# Nanobody design against a Vibrionaceae polymerase nucleotidyl transferase domain-containing protein

The surface this nanobody covers is made mostly of strands and loops, with hydrophobic side chains set among charged ones. It belongs to a polymerase nucleotidyl transferase domain-containing protein from Vibrionaceae. All structures and binding effects here come from computation, not measurement.

Target sequence: MPAIIDKLGLEHLPLQRQLIASCLKAFEKHEDVVAAVLVGSLAGGKGDRISDADILLLTRNAFHKKASHAYQEFESDKAIAYTLTSPINDTASFRKYLLEDLTSIEIHCVDLEEKVEIAKPFQVLFDKGEVIAARLTDKPAPKHKDFPVYDHGDEGLIWELFECIKWLSRGNNDLAKGYIKRLAAKLSSSTQEKASTNPA

Starting nanobody: ELQLVESGGGLVQAGGSLTVSCAASGFNLGYNALGWSRQAPGKERELVAYISIHSYTGYEDTVKGRFTISRDNAKNTLYLQMNSLKPEDTAMYYCARFLFENLSALYWGQGTQVTVSG

Computed backbone of the complex, before any changes:
């Protein structure tokens, strides 16, 4: 267990701690993975049993295009129910995992040339090149209500339903019911257009 | 080099309409969640409109029904159509790119000023 994991204040969330540690084990060893940042509710101490782990990796030398073996190492000892894999673009790749224990983790490899800002809450997991400080904003992330989390065609349905499970688990029943109604309407009105879905 | 360049701002009378645009270069809009934020003088920056990678949209309550976010992936351009403008909509409008659904990792443009008179 990397020492930083004990400083995150997540002692009550052993499954999420293990996911974060496993991500560091798979990625930190690579020279071209320069920094890692935990963002979102877990970084702010507000997570629960079903909270996502959201990790931004800052990379160089097009590591995001060569990261398959690191992702595979992360995957190798886990009971993964579903994986969403991004198309690789010029500066970034990501994979999002839903595990059979209903935990999830999203891992982004983002090239250093991208001028991404990092809003609170966040916690730096490592920074080999002092690249994080210049990217911090002093403002919290913008907030909004009732925004959908994912809409990736048929591949996204599991994530849309998982968000409903999270809302229900947290007592946000009206959010889940409202979303289910909108999803049903969307599916009832669809045509054959999904046969040409372009993830780009 | 990654850029978000807003344009189309200006002075408009209350009740009028305006479209602001955000041209992206250096990355593909189709792989990111996107939004429009605004900052009025003396106020915090607030997200007013959001669009997912599959074009599902959401709006802040005070603009819902009046503003429409859209994108053209072929032109790599994000739009905000603003109708029934009110003086309270006066703000600097910023295009935003989000890497996560929690909106924590983001990139802003330089903004375009919208001023609603009357």
């Amino acid at each position: 267990m990397p020492a930083i994991i004990d400083k995150l204040g997540l002692e009550h969330l052993p499954l999420q701690r293990q996911l974060i540690a496993s991500c560091l084990k798979a990625f930190e060893k690579h020279e071209d993975v320069v920094a890692a940042v935990l963002v979102g509710s877990l970084a702010g101490g507000k997570g629960d049993r079903i909270s996502d782990a959201d990790i931004l990796l800052l990379t160089r030398n097009a590591f995001h295009k060569k990261a398959s073996h690191a992702y595979q190492e992360f995957e190798s000892d886990k009971a993964i129910a579903y994986t969403l894999t991004s198309p690789i673009n010029d500066t970034a790749s990501f994979r999002k995992y839903l595990l059979e224990d209903l935990t999830s983790i999203e891992i982004h490899c983002v090239d250093l040339e991208e001028k991404v800002e990092i809003a609170k809450p966040f916690q730096v997991l490592f920074d080999k090149g002092e690249v994080i400080a210049a990217r911090l904003t002093d403002k919290p992330a913008p907030k909004h209500k009732d925004f959908p989390v994912y809409d990736h065609g048929d591949e996204g349905l599991i994530w849309e339903l998982f968000e409903c499970i999270k809302w229900l688990s947290r007592g946000n029943n009206d959010l889940a019911k409202g979303y289910i109604k909108r999803l049903a309407a969307k599916l009832s009105s669809s045509t054959q257009e999904k046969a040409s879905t372009n993830p780009a | 080099e990654l850029q978000l360049v807003e344009s189309g701002g200006g002075l408009v009378q209350a009740g009028g309409s305006l479209t602001v645009s955000c041209a992206a270069s250096g990355f593909n809009l189709g792989y990111n969640a996107l939004g429009w934020s605004r900052q009025a003088p003396g106020k915090e920056r607030e997200l007013v409109a959001y669009i997912s990678i599959h074009s599902y949209t959401g709006y802040e309550d005070t603009v819902k029904g009046r503003f429409t976010i859209s994108r053209d992936n072929a032109k790599n351009t994000l739009y905000l159509q603003m109708n029934s403008l009110k003086p309270e909509d006066t703000a600097m409008y910023y295009c935003a790119r989000f890497l996560f659904e929690n909106l924590s990792a983001l990139y802003w443009g330089q903004g375009t000023q919208v001023t609603v008179s009357g």

Numbering is sequential along each chain, with no antibody scheme applied. Each round makes replacements in the parent, the best design so far.

## Round 1: L99->F + N102->Q

The L99->F + N102->Q variant is predicted to bind less avidly than the parent. In the parent's CDR3, L99 makes a backbone hydrogen bond to target H108, while N102 rests against target G40 and hydrogen bonds to target D54. The variant cannot be placed reliably. Either larger side chain may fit poorly, but their effects cannot be separated.

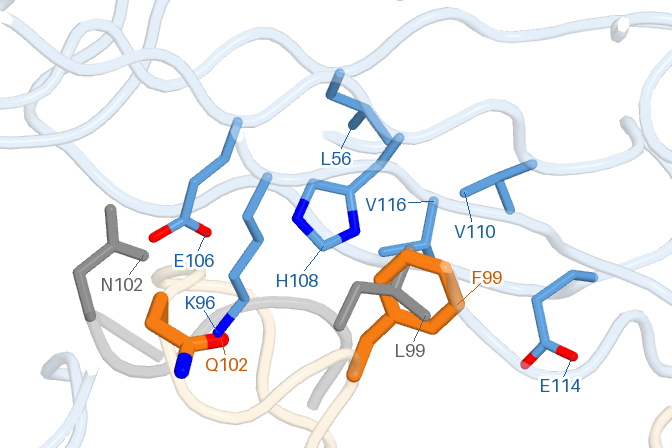
L99->F + N102->Q, with old side chains in gray, new ones in orange and target residues, including L56, H108 and V110, in blue. Here and below, any dashes link polar atoms that lie close in one sampled model; the text goes by what most predictions agree on, which may be fewer bonds.

## Round 2: S55->G

Introduce S55->G and what you get is a predicted decline in binding. S55, in CDR2, has no stable contact with the target, and the variant's placement is uncertain, so contacts do not explain the loss. Glycine may make the loop too flexible.

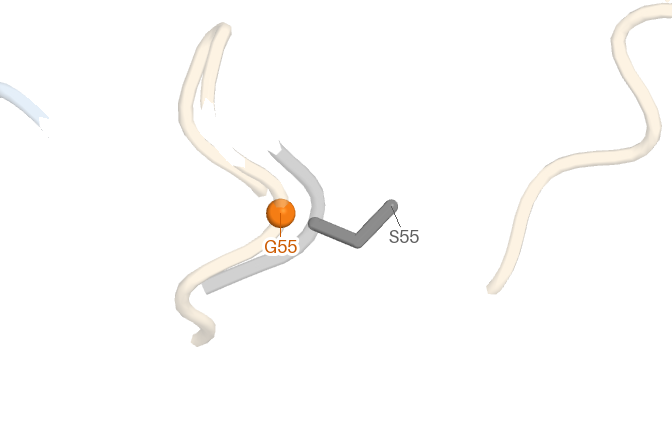
S55->G laid onto the parent's pose, with no target residue near enough to draw.

## Round 3: F100->N

Computed against the parent, F100->N is strongly negative for binding. The CDR3 ring nestles among target V39, D54, I55, L56, E106 and H108, and no dependable binding mode emerges without it. A small, polar asparagine probably cannot fill this partly hydrophobic site on the strands.

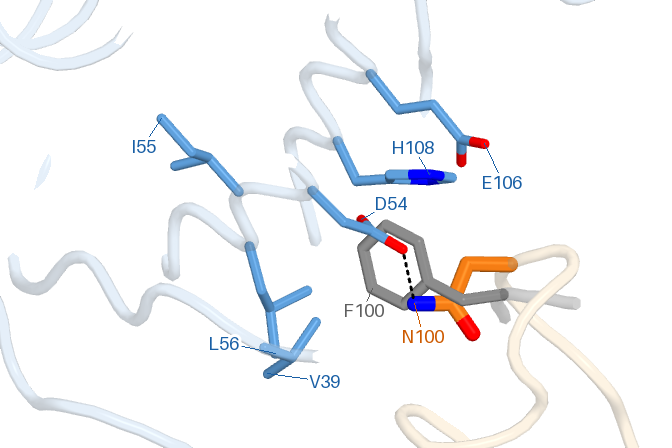
F100->N among target V39, D54, I55, L56, E106 and H108.

## Round 4: L106->A

In terms of predicted binding, L106->A makes the binder far superior to the parent. Leucine and alanine at this CDR3 position make the same main-chain hydrogen bond with target E117, so that contact does not explain the gain. The binder shifts, suggesting that a smaller side chain lets it settle more comfortably. This variant becomes the parent.

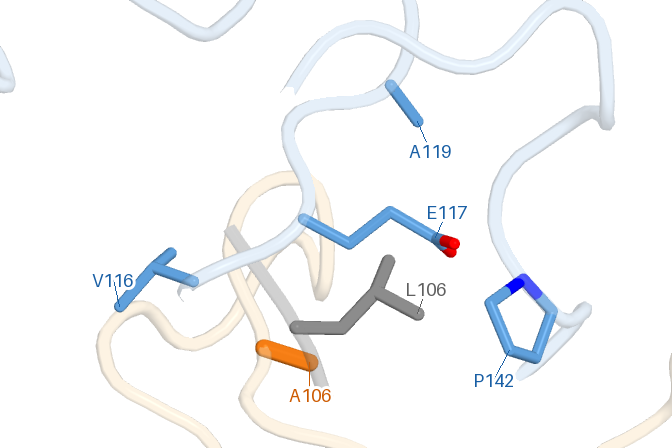
L106->A beside target V116, E117, A119 and P142.

## Round 5: S104->G

When it comes to S104->G, modelled binding gets much worse. S104, in CDR3, lies against target V39 and pairs its backbone with that of target A119; glycine only grazes target P142 and F147. The binder moves, picking up contacts through CDR1 and CDR2 but losing the salt bridge from framework R45 to target E117. Serine may hold the loop in shape for backbone pairing.

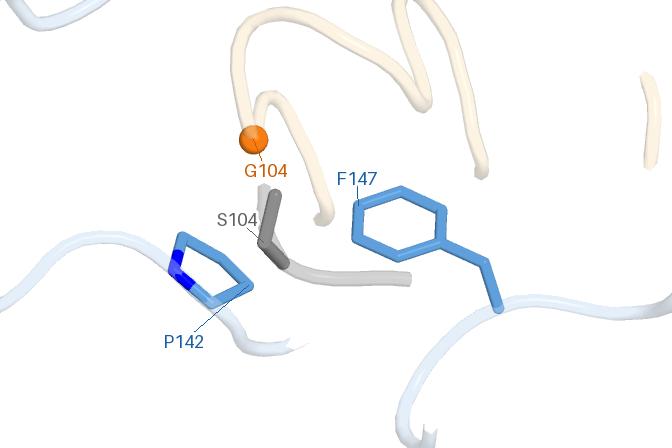
S104->G near target P142 and F147, with the parent laid onto the new pose.

## Round 6: H54->Y

The H54->Y variant is expected to bind about as well as the parent. H54, in CDR2, touches target H152. Tyrosine spreads across target D151, H152 and G153 and hydrogen bonds to the H152 backbone. The added contacts bring no clear benefit, and histidine stays.

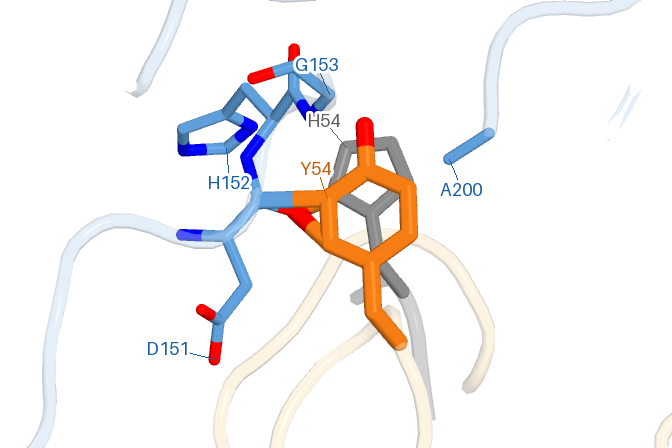
H54->Y beside target D151, H152 and G153.

## Round 7: L99->M

Introduce L99->M and the prediction is no real shift in binding. Methionine keeps the backbone hydrogen bond to target H108 and the contact with target V116, but gives up target V110. The pose adjusts, trading contacts elsewhere. A flexible hydrophobic chain seems an adequate substitute, though the parent keeps leucine.

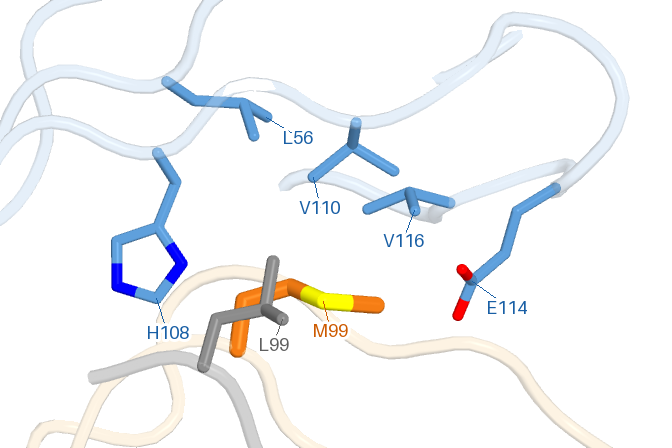
L99->M with target L56, H108, V110, E114 and V116.

## Round 8: Y56->N + E101->R

Computed against the parent, Y56->N + E101->R is positive for binding. In CDR2, Y56 leans on target D151 and K186, whereas asparagine hydrogen bonds to target K186 and the backbone of target Y150. In CDR3, E101 offers only a backbone hydrogen bond to target H144. Arginine lies along target F147, forms a salt bridge with target D151, and hydrogen bonds to target Y179 and the backbone of target P148.

A positive charge plausibly suits this acidic loop, although either replacement could supply the gain. Both carry forward.

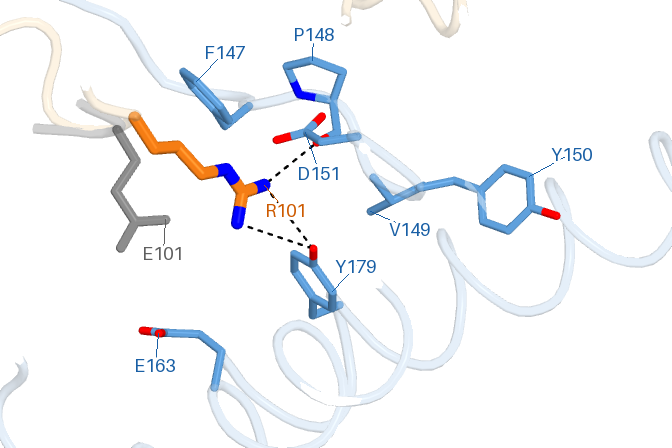
E101->R with target residues including F147, P148, D151 and Y179.

## Round 9: I53->N + R101->L

For binding the target, I53->N + R101->L is predicted to leave the binder far inferior to the parent. I53, in CDR2, sits against target H152, while asparagine merely brushes target D151. Leucine at 101 touches target P148 but cannot reproduce arginine's salt bridge or hydrogen bonds. Their loss is a plausible cause, though neither replacement is tested alone.

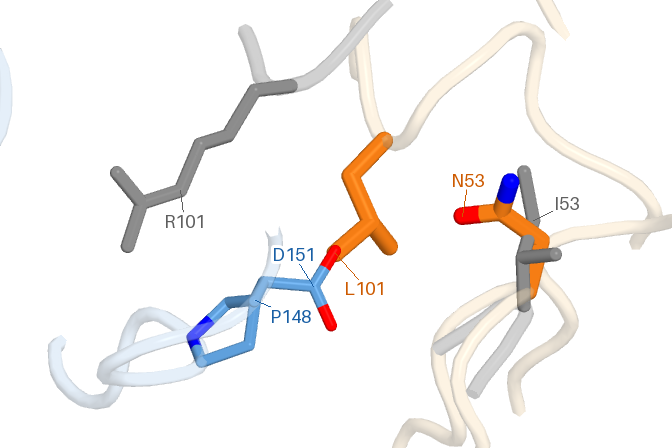
I53->N + R101->L near target P148 and D151, with the parent laid onto the new pose.

## Round 10: S52->N

Now, when it comes to S52->N, computed binding stays about where it was. Both side chains meet target D151 from CDR2. Asparagine adds a hydrogen bond to it, but binder H54 loses its bond to the backbone of target H152. The changes may cancel, and serine stays.

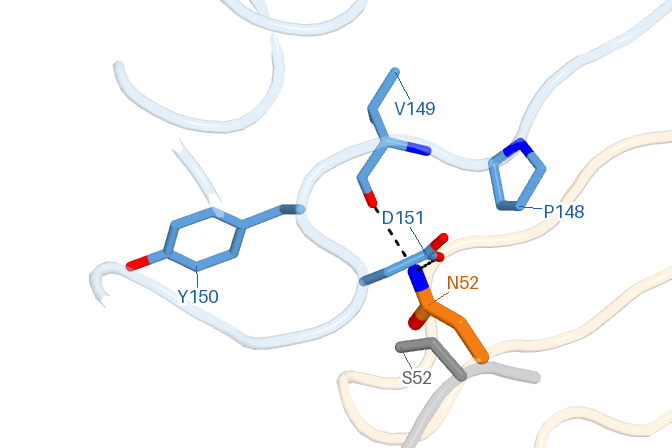
S52->N beside target P148, V149, Y150 and D151.

## Round 11: S52->T + R97->N

The S52->T + R97->N variant is predicted to bind far less avidly than the parent. S52 touches target D151, and R97, in CDR3, forms a salt bridge with target E114. The variant finds no reliable position on the target. Losing the charge pair may be responsible, but threonine's branched side chain could also contribute.

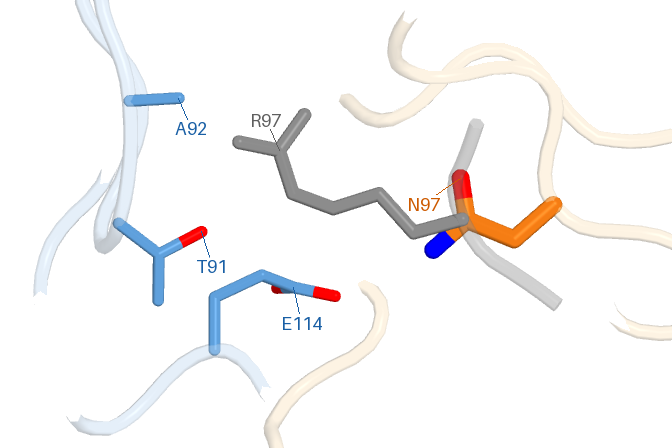
R97->N with target T91, A92 and E114.

## Round 12: Y31->T + R101->I

Introduce Y31->T + R101->I and you get a steep decline in modelled binding. The CDR1 tyrosine rests on target P87, whereas threonine scarcely reaches target N89. Isoleucine only skims target K96 and F147, giving up arginine's bonds to target P148, D151 and Y179. This again suggests that a hydrophobic residue suits position 101 poorly, although the lost ring may matter too.

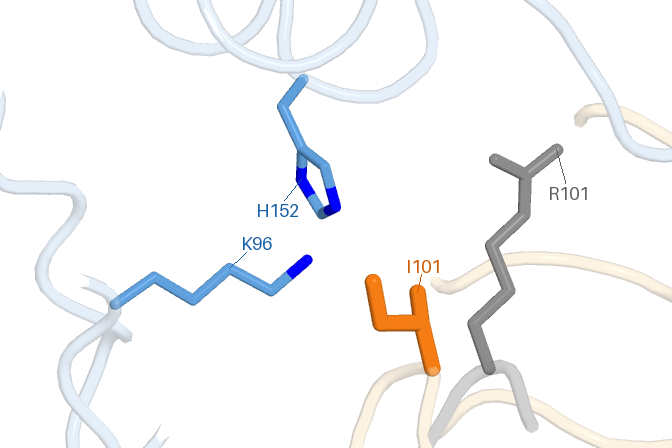
R101->I near target K96 and H152, with the parent laid onto the new pose.

## Round 13: S52->N + H54->D

Computed against the parent, S52->N + H54->D comes out strongly negative for binding. Position 52 still touches target D151, but aspartate keeps none of histidine's steady contacts with target D151, H152 and G153. The binder shifts, parting its Y31 from target P87 and its R45 from target E117. Since S52->N alone is neutral, H54->D is the likely cause, perhaps through repulsion from target D151.

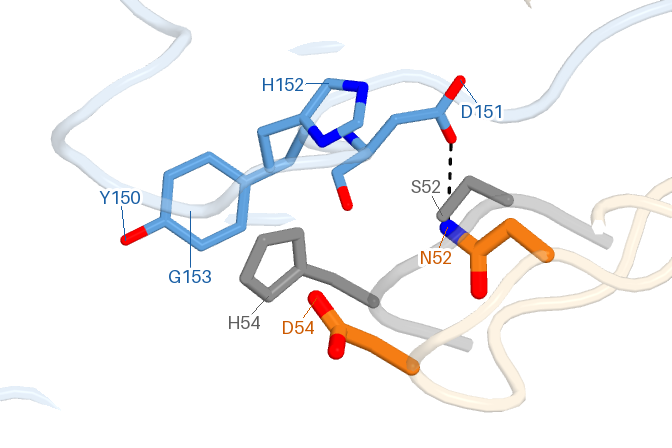
S52->N + H54->D beside target Y150, D151, H152 and G153.

## Round 14: A33->R + I53->T

In terms of expected binding, A33->R + I53->T makes the binder superior to the parent. A33, in CDR1, has no lasting target contact; arginine reaches out to form a salt bridge with target D151 and a hydrogen bond with target H152. Threonine preserves isoleucine's packing against target H152 and adds hydrogen bonds to that residue and the backbone of target D151.

Binder N32 and H54 each lose a hydrogen bond, but the new polar contacts apparently outweigh this. Both replacements carry forward, with their individual shares unknown.

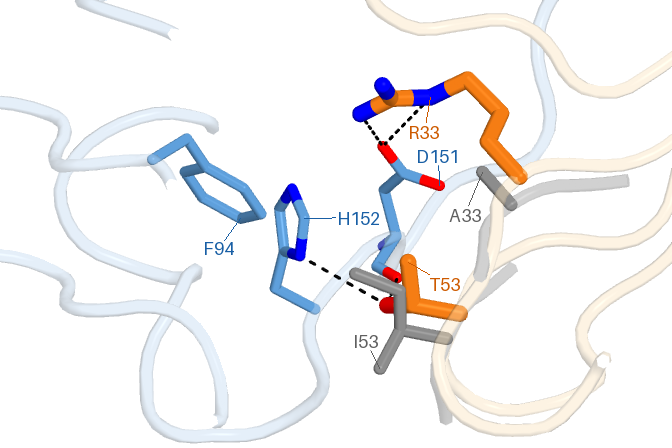
A33->R + I53->T with target F94, D151 and H152.

## Round 15: S104->R

With S104->R, predicted binding gets much worse. Serine fits against target V39 while bonding to the main chain of target A119, and the arginine variant has no trustworthy pose. Together with the glycine result, this suggests a site that needs a small side chain, with little tolerance for bulk or extra flexibility.

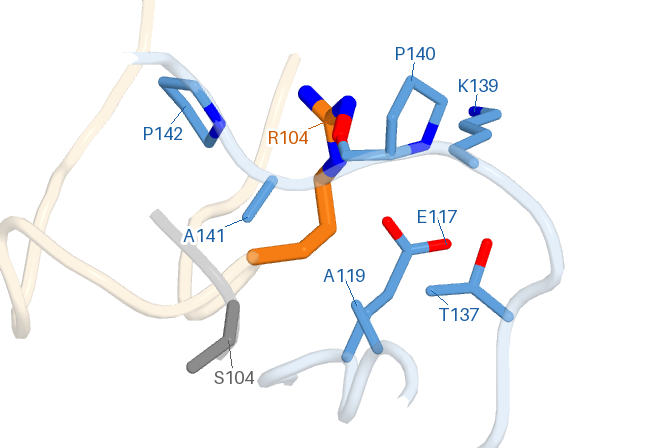
S104->R with target residues including E117, A119, K139 and P142.

## Round 16: Y59->L

The Y59->L variant is predicted to bind about as well as the parent. Y59, in CDR2, makes only glancing contact with target H144, and leucine has no steady partner. Framework contacts rearrange around target P140, P142 and K143 without clear benefit. The position appears peripheral, and tyrosine stays.

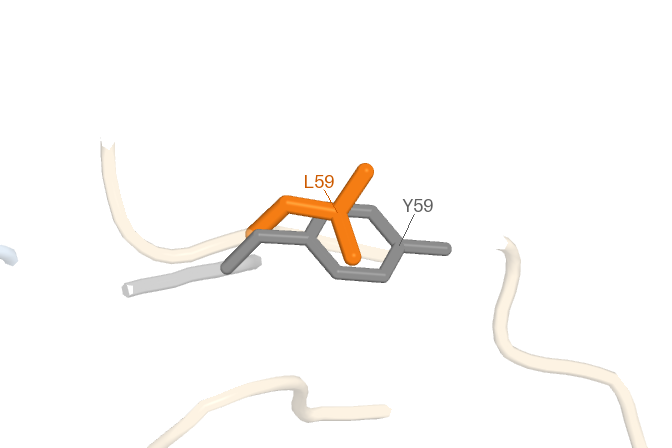
Y59->L, with no target residue close enough to show.

## The best design and what the target wants

The best design comes from round 14 and carries A33->R + I53->T + Y56->N + E101->R + L106->A. It is predicted to bind far better than the starting nanobody, with a confidently modelled interface.

Final sequence: ELQLVESGGGLVQAGGSLTVSCAASGFNLGYNRLGWSRQAPGKERELVAYISTHSNTGYEDTVKGRFTISRDNAKNTLYLQMNSLKPEDTAMYYCARFLFRNLSAAYWGQGTQVTVSG

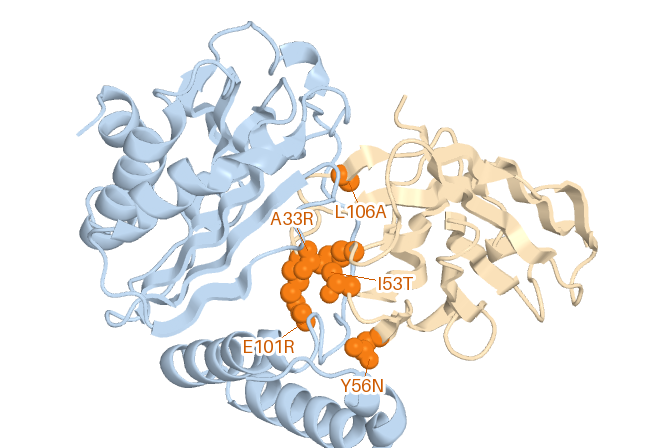
The final complex, with the target in pale blue, the binder in pale orange and side chains that differ from the start as orange spheres.

Over the target's strands and the adjoining loop, the predictions favor a CDR3 with aromatic F100, leucine or methionine at 99, and small residues at 104 and 106, where serine and alanine pair with the backbone of target A119 and E117. They also support keeping binder R97 against target E114, N102 against target D54 and Y31 against target P87, though that evidence comes from paired replacements.

Around target Y150 to H152, they favor positive charge and hydrogen bonding: arginine at binder positions 33 and 101, threonine at 53 and asparagine at 56, all introduced in pairs, with histidine or tyrosine at 54. They argue against aspartate at 54, asparagine at 100, glycine at 55 or 104, arginine at 104 and, less certainly, hydrophobic replacements at 101.